# Fitting a minibinder to an acidic antitoxin surface

How does a small protein grip a surface where greasy side chains lie among negative charges? Hydrophobic groups favor burial, while carboxylates need water or a polar partner. The helices and loops of this site, on a type II toxin-antitoxin system Phd/YefM family antitoxin from Jiangella, presented both.

Target sequence: MSEMPVQDAKDHLSEVISRATSTGEVIYLTDHGERLAAIMPAERAAVLDGLLAVEEFEAEHGPIPVDEARKARDVLVREGVITD

Starting binder, 93 residues: SKKEEILKELAKLLKKLIKAAKKNDEKKVEKIIEEIKKLFEDNGYIVTIRVNIIKASSSSKAGGGEVVPELQVVINAKAGDRIIIVNFQVPLQ

Co-folded model of the target and the binder:
Amino acid sequence: MSEMPVQDAKDHLSEVISRATSTGEVIYLTDHGERLAAIMPAERAAVLDGLLAVEEFEAEHGPIPVDEARKARDVLVREGVITD
Amino acid sequence: SKKEEILKELAKLLKKLIKAAKKNDEKKVEKIIEEIKKLFEDNGYIVTIRVNIIKASSSSKAGGGEVVPELQVVINAKAGDRIIIVNFQVPLQ
Repeated sequence: MSEMPVQDAKDHLSEVISRATSTGEVIYLTDHGERLAAIMPAERAAVLDGLLAVEEFEAEHGPIPVDEARKARDVLVREGVITD
Repeated sequence: SKKEEILKELAKLLKKLIKAAKKNDEKKVEKIIEEIKKLFEDNGYIVTIRVNIIKASSSSKAGGGEVVPELQVVINAKAGDRIIIVNFQVPLQ
């Protein structure tokens, strides 16, 4: 797990981005020893965003039954959107 | 059923979405997402939609494999006790 001060990231932003994208790792930005933000590959952020959308929905509206996702998937397979 | 009718309309929009994503047509992708949102809202659902393009490497090859971009779609919708959940990934190639 990598971290660096915010000022170092500011001074070397392109290199920091290249490091994150080439290694796939998260780089934490610190200020006075505290982690305030993170840099990660855009693809990793997209996966996390999808997971967080499910968690946020469940926190507000209650747990999602697993069988509801299967029922919807069965319709989408039948309609030719996705394959099993 | 009413859920099935909504899902059939959603399927039509998802086919257009996948096609637009394959063409890298960002404006059309955004427009179709808004149409999906309207479909659910017109039927009384509160809806969350996430559409992302992700890249995945084959883990079966040493040093990585071919990267095939995939479209990730997550839709969570609720209207009282009625719930519609869609979560899938499809290759764009």

The binder met the target with its first helix and three strands. Each step made substitutions in the parent, meaning the best binder so far. All structures, gains, losses and ties described here were computed rather than measured.

## 1. Ile85→Val

Ile85, on the binder's third strand, rested against target Ile64 and Ala69. Shortening it to valine was predicted to benefit binding, and the variant became the parent. Val85 kept only the Ile64 contact, so the contacts did not explain the gain.

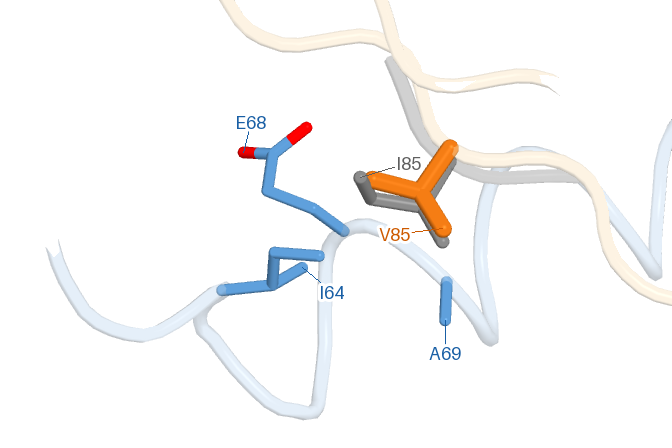
Ile85→Val, with the old side chain gray, the new one orange, and target Ile64, Glu68 and Ala69 blue. Throughout, dashed lines are the polar contacts of just the one model drawn; the text counts only contacts that most of the models share.

## 2. Ile18→Tyr + Ile54→Tyr + Ala77→Tyr

Ile18 in the first helix grazed target Val81, Ala77 in the second strand grazed target Phe57, and Ile54 in the first strand had no steady partner. Modelling indicated greatly impaired binding. No reliable complex emerged; perhaps at least one bulky ring lacked room.

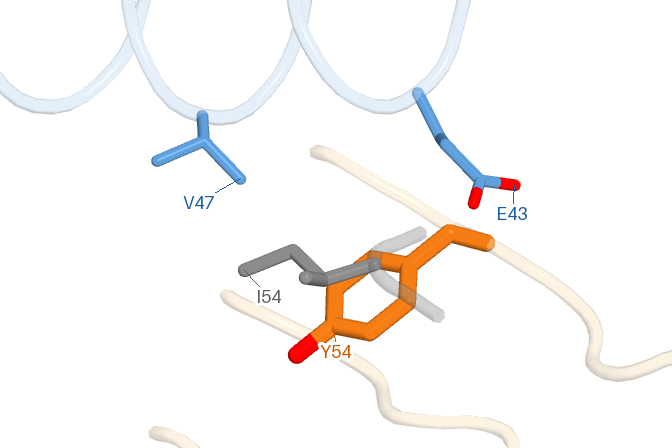
Ile54→Tyr, overlaid on the parent's pose near target Glu43 and Val47.

## 3. Leu14→Asp

Leu14, on the first helix, nestled against target Leu76 and Val81. The aspartate variant was predicted to bind worse. Its placement was uncertain, but burying a carboxylate against hydrophobic side chains would plausibly cost hydration and offer little in return.

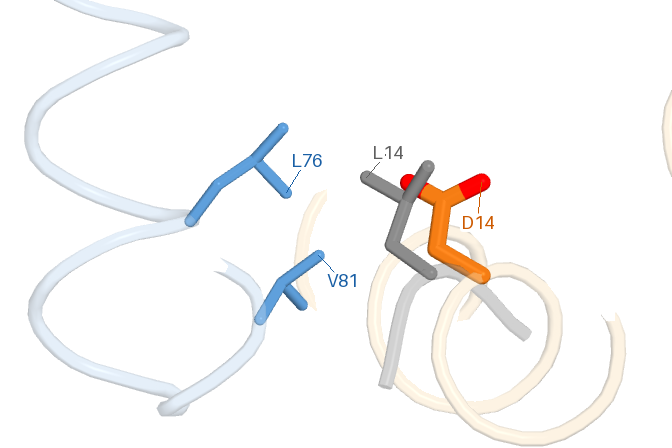
Leu14→Asp beside target Leu76 and Val81.

## 4. Lys55→Arg

Lys55, on the first strand, only brushed target Glu43. With arginine there, recognition was expected to continue about unaltered, and the parent stayed. Arg55 kept the positive charge but found no stable partner. Elsewhere, binder Ile83 settled against target Pro65 and Glu68 without evident benefit.

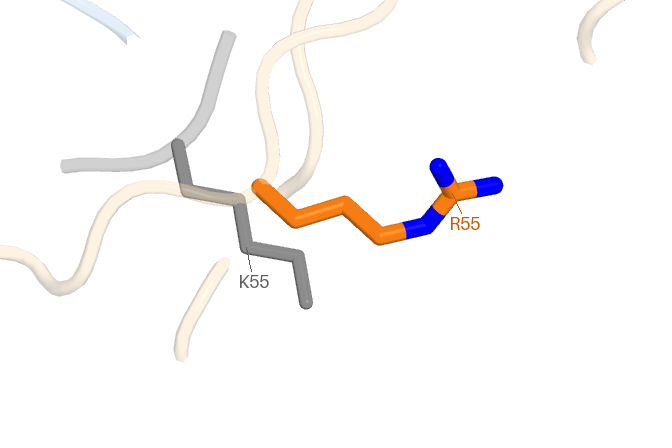
Lys55→Arg, with the parent overlaid on the new pose.

## 5. Val74→Asn

Val74, on the second strand, lightly touched target Gly50. The asparagine variant probably bound less strongly, according to the prediction. The light touch persisted, so the cause may lie within the binder, since asparagine suits strands less well than valine.

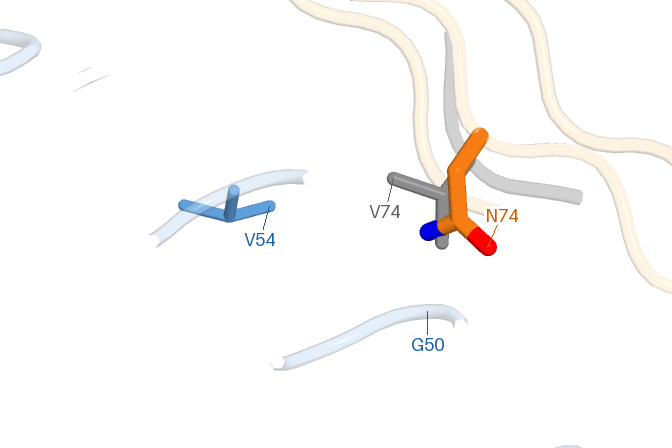
Val74→Asn near target Gly50 and Val54.

## 6. Lys3→Arg + Glu4→Arg + Ala11→Trp

Along the first helix, Lys3 and Glu4 formed salt bridges with target Glu68 and Arg78, respectively. Glu4 also touched target Val75, and Ala11 met target Glu79. The trio seemed to leave predicted affinity far lower, with no dependable pose. Arg4 may have repelled target Arg78, or tryptophan may have crowded the helix face.

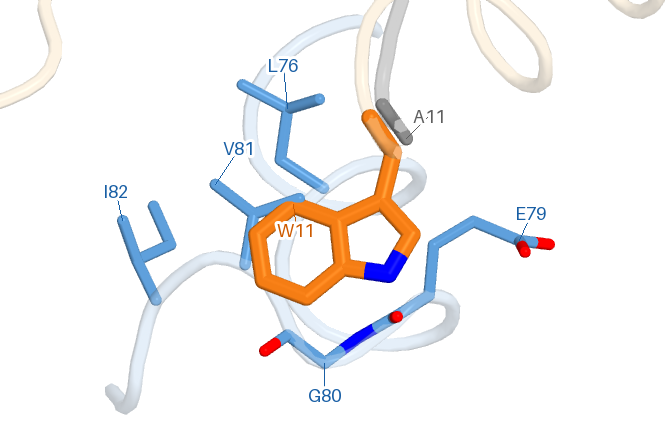
Ala11→Trp, overlaid on the parent's pose near target Leu76, Glu79 and Val81.

## 7. Phe88→His

Phe88, on the third strand, lay against target Leu76, Val81 and Ile82. Histidine was predicted to be detrimental to binding. The complex could not be placed with confidence, but a smaller, more polar ring likely matched this oily cluster poorly.

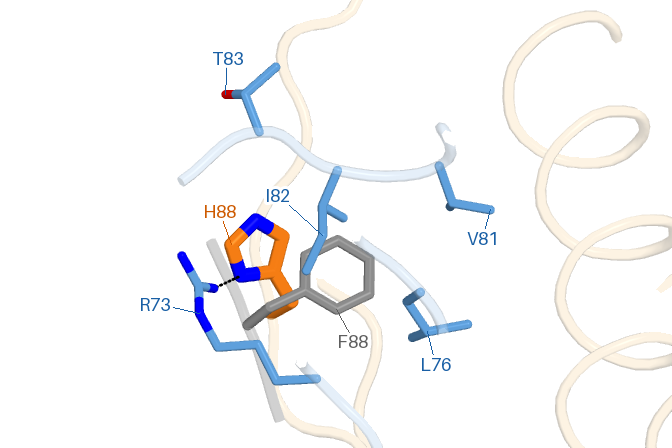
Phe88→His among target Leu76, Val81 and Ile82.

## 8. Ala77→Phe

Ala77 made only glancing contact with target Phe57. The computed result for phenylalanine was impaired binding, without a trustworthy pose. Together with the tyrosine in step 2, this suggested that a large ring fitted poorly here, even with an aromatic neighbor.

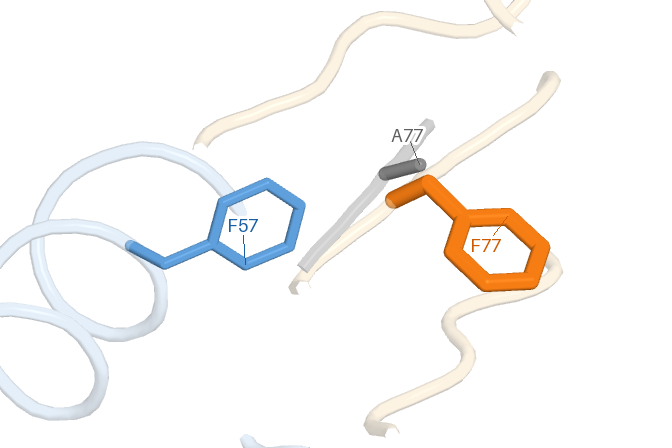
Ala77→Phe beside target Phe57.

## 9. Asn52→Gly + Lys55→Gln + Val74→Ala

Asn52, on the first strand, leaned on target Ala46, while Lys55 and Val74 skimmed target Glu43 and Gly50. The variant was modelled as binding worse, and its contacts were unresolved. Glycine and alanine may have loosened the strands, though no substitution could be singled out.

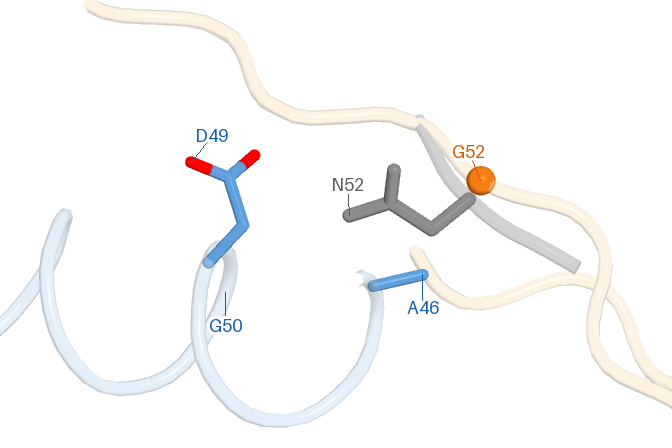
Asn52→Gly, overlaid on the parent's pose near target Ala46, Asp49 and Gly50.

## 10. Lys3→His + Val85→Tyr + Val86→Trp

Lys3 paired with target Glu68, while third-strand Val85 and Val86 touched target Ile64 and Leu76. With these substitutions, recognition was expected to deteriorate. No clear binding arrangement appeared. Mostly uncharged histidine could have forfeited the salt bridge, or added bulk could have disturbed packing.

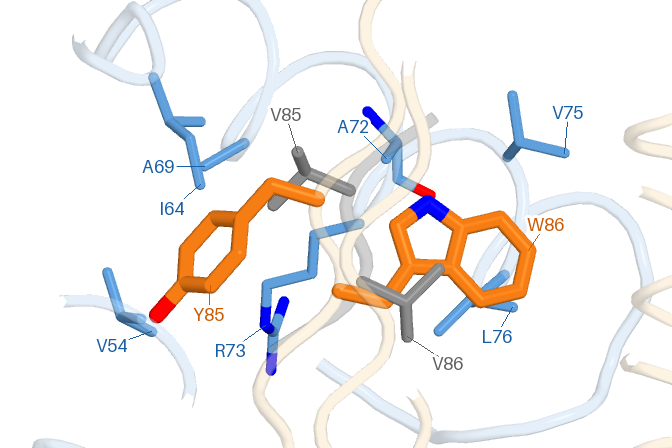
Val85→Tyr + Val86→Trp near target Ile64, Ala69, Ala72 and Leu76.

## 11. Val85→Tyr

Val85, in contact with target Ile64, was now changed alone. The variant probably bound about as strongly, by the model's estimate, and was not kept. Tyr85 reached target Val54, Ile64 and Ala69, so broader contact did not guarantee improvement. Its tolerance pointed to His3, Trp86 or the combination as the trouble in step 10.

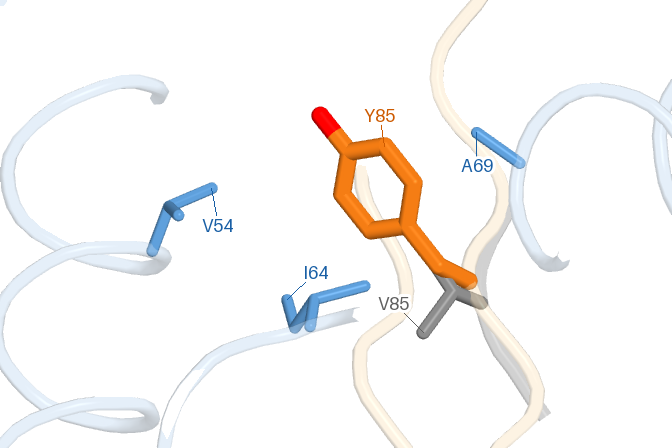
Val85→Tyr with target Val54, Ile64 and Ala69.

## 12. Ile83→Trp

Ile83, on the third strand, scarcely reached target Pro65 and Glu68. Tryptophan appeared to leave computed affinity far higher and was carried forward.

Trp83 spread across target Phe57, His61, Ile64, Pro65 and Glu68. Its broad indole ring probably covered surface that isoleucine left open where a target helix gives way to a loop. Binder Val85 also gained contact with target Glu68, while binder Phe88 lost target Val81.

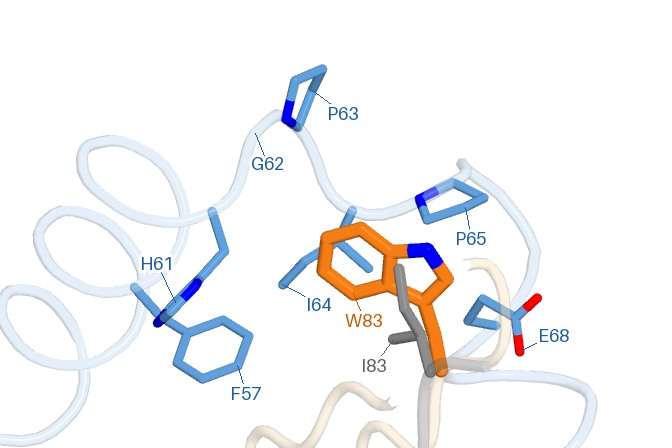
Ile83→Trp with target Phe57, His61, Ile64, Pro65 and Glu68.

## 13. Glu34→Lys + Trp83→Leu + Val85→Ile

Glu34, on the second helix, had no consistent target contact. Trp83 covered its new patch, and Val85 met target Ile64, Glu68 and Ala69. The combination was predicted to be highly detrimental to binding. Leu83 retained only target Phe57 and Pro65, Ile85 lost target Glu68, and binder Ile46 lost target His61. Removing the indole was the likeliest cause, though it was not isolated.

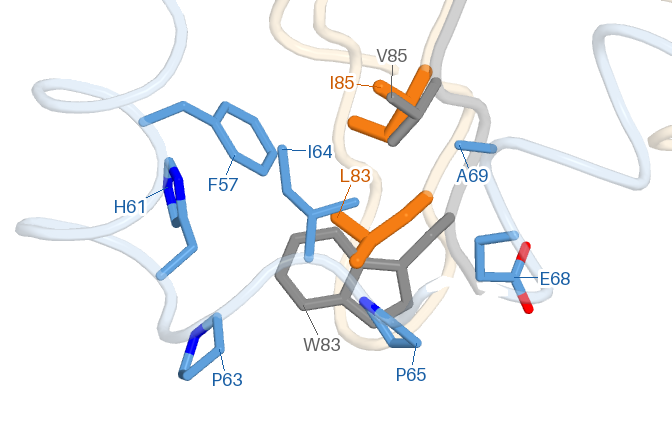
Trp83→Leu + Val85→Ile near target Phe57, His61, Ile64 and Glu68.

## 14. Gln72→Ile + Ala77→Ile + Val85→Ile

Second-strand Gln72 brushed target Ala46, Val47 and Gly50, Ala77 grazed target Phe57, and Val85 touched target Ile64, Glu68 and Ala69. Modelling gave severely impaired binding and no credible pose. Enlarging position 77 was again suspect, but either other substitution could have contributed.

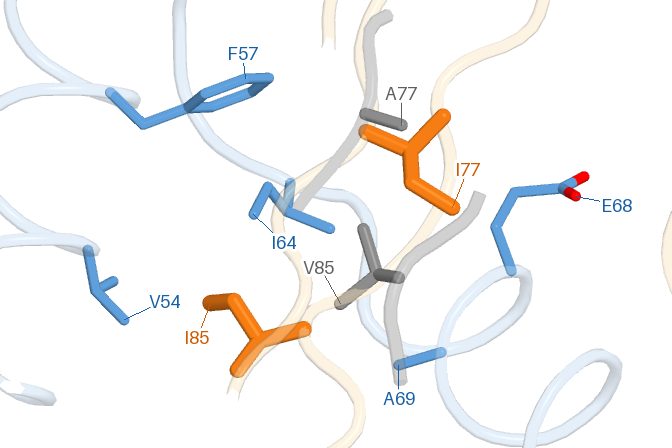
Ala77→Ile + Val85→Ile near target Val54, Phe57 and Ile64.

## 15. Ile54→Phe + Gly64→Lys + Val86→Ile

In this parent, Ile54 touched target Ala46 and Val47, Val86 touched target Leu76, and loop residue Gly64 had no regular partner. The variant was predicted to bind better and became the parent.

Phe54 lay across target Ala42, Glu43 and Ala46, and Ile86 added target Ala72. Binder Ala56 and Gln72 gained packing against target Glu43 and Ala46, respectively. Larger hydrophobic groups plausibly filled space over the small alanines, although the credit belonged to the whole set.

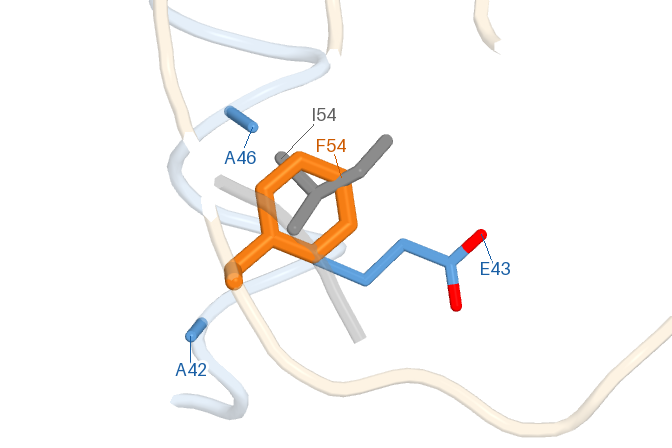
Ile54→Phe near target Ala42, Glu43 and Ala46, with the parent overlaid on the new pose.

## 16. Asn76→Phe

Asn76, on the second strand, sat against target Phe57. With phenylalanine, recognition was expected to deteriorate sharply. Phe76 reached target Ala53, Val54, Phe57 and Ile64, and binder Thr48 gained target Phe57. However, binder Trp83 lost target His61 and binder Ile86 lost target Ala72, suggesting that the ring displaced more useful packing.

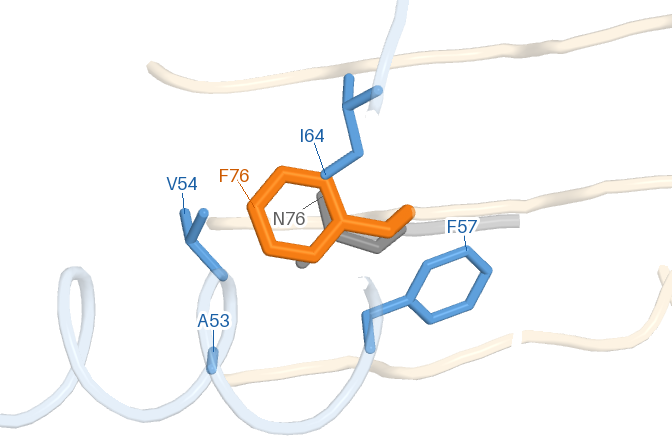
Asn76→Phe among target Ala53, Val54, Phe57 and Ile64.

## 17. Ala56→Phe + Val85→Ile + Gln89→Phe

First-strand Ala56 rested on target Glu43, which third-strand Gln89 only brushed; Val85 met target Ile64, Glu68 and Ala69. The variant probably bound less strongly, the calculation suggested. Phe56 stayed on Glu43 and Phe89 reached target Ala46 and Val47, but Ile85 lost Glu68. Binder Asn52 also lost its hydrogen bond to target Asp49, and binder Ile86 lost target Ala72. These losses may have outweighed the added packing.

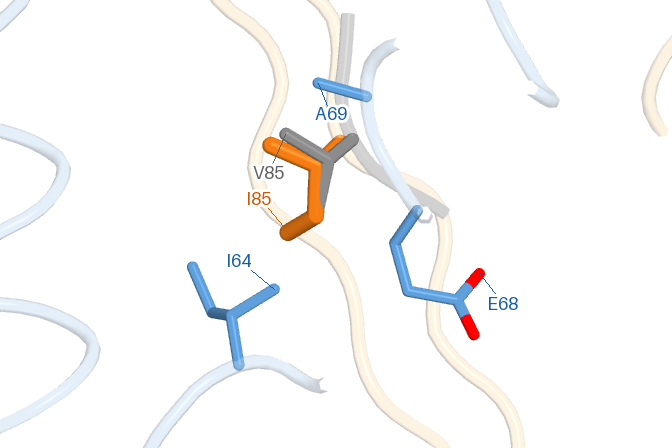
Val85→Ile beside target Ile64, Glu68 and Ala69.

## 18. Ile46→Val + Asn52→His + Gln89→Arg

First-strand Ile46 touched target His61, Asn52 hydrogen-bonded to target Asp49, and Gln89 skimmed target Glu43. The set seemed to leave predicted affinity higher and was kept.

Val46 added target Phe57, His52 kept the hydrogen bond while pressing against target Ala46 and Asp49, and Arg89 formed a salt bridge with Glu43. Binder Phe88 regained target Val81, while binder Leu7 lost target Ala72. Better pairing with the acids may have helped, but none of the substitutions was tested alone.

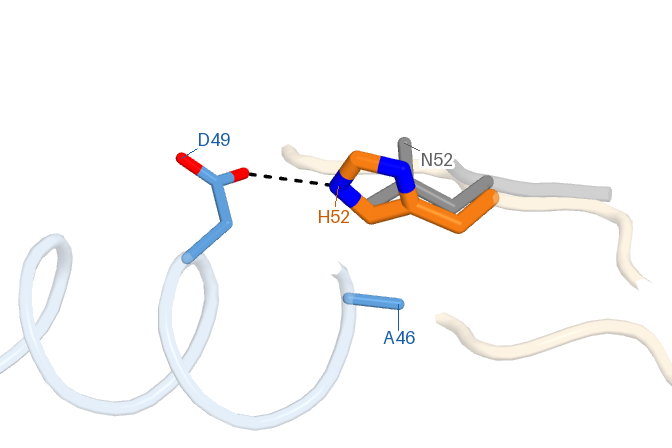
Asn52→His beside target Ala46 and Asp49.

## What this target wants

Step 18 gave the best design, predicted to bind far better than the start. It carried Ile46→Val + Asn52→His + Ile54→Phe + Gly64→Lys + Ile83→Trp + Val86→Ile + Gln89→Arg on top of the initial Ile85→Val.

Final sequence: SKKEEILKELAKLLKKLIKAAKKNDEKKVEKIIEEIKKLFEDNGYVVTIRVHIFKASSSSKAGKGEVVPELQVVINAKAGDRWIVINFRVPLQ

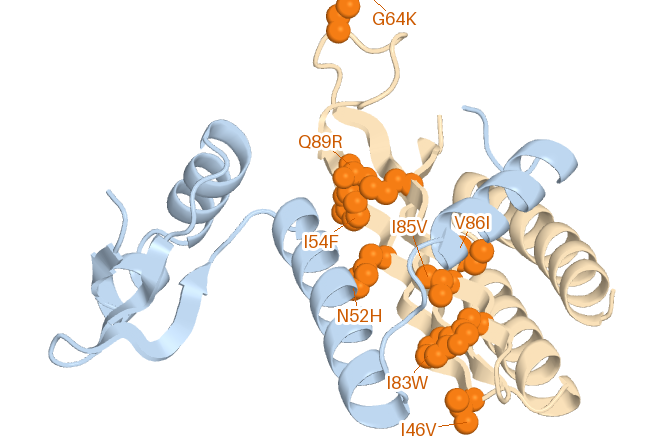
The final complex, with the target pale blue, the binder pale orange and the changed side chains as orange spheres.

The predictions favor tryptophan at binder position 83, the clearest single gain, against the target surface from Phe57 to Glu68. They also favor hydrophobic binder Leu14 and Phe88 around target Leu76 and Val81, and valine over isoleucine at binder position 85, where tyrosine was tolerated. Binder Val46, Phe54 and Ile86 extended the packing, though each was supported only within a group.

For the target's charges, the favored design supplied complementary partners: binder Lys3, Arg50 and Arg89 for target Glu68, Asp49 and Glu43, binder Glu4 for target Arg78, and a hydrogen bond from binder His52 to target Asp49. On the binder, the predictions argue against polar replacements at 14, 74 and 88, and against bulky rings at 76 and 77.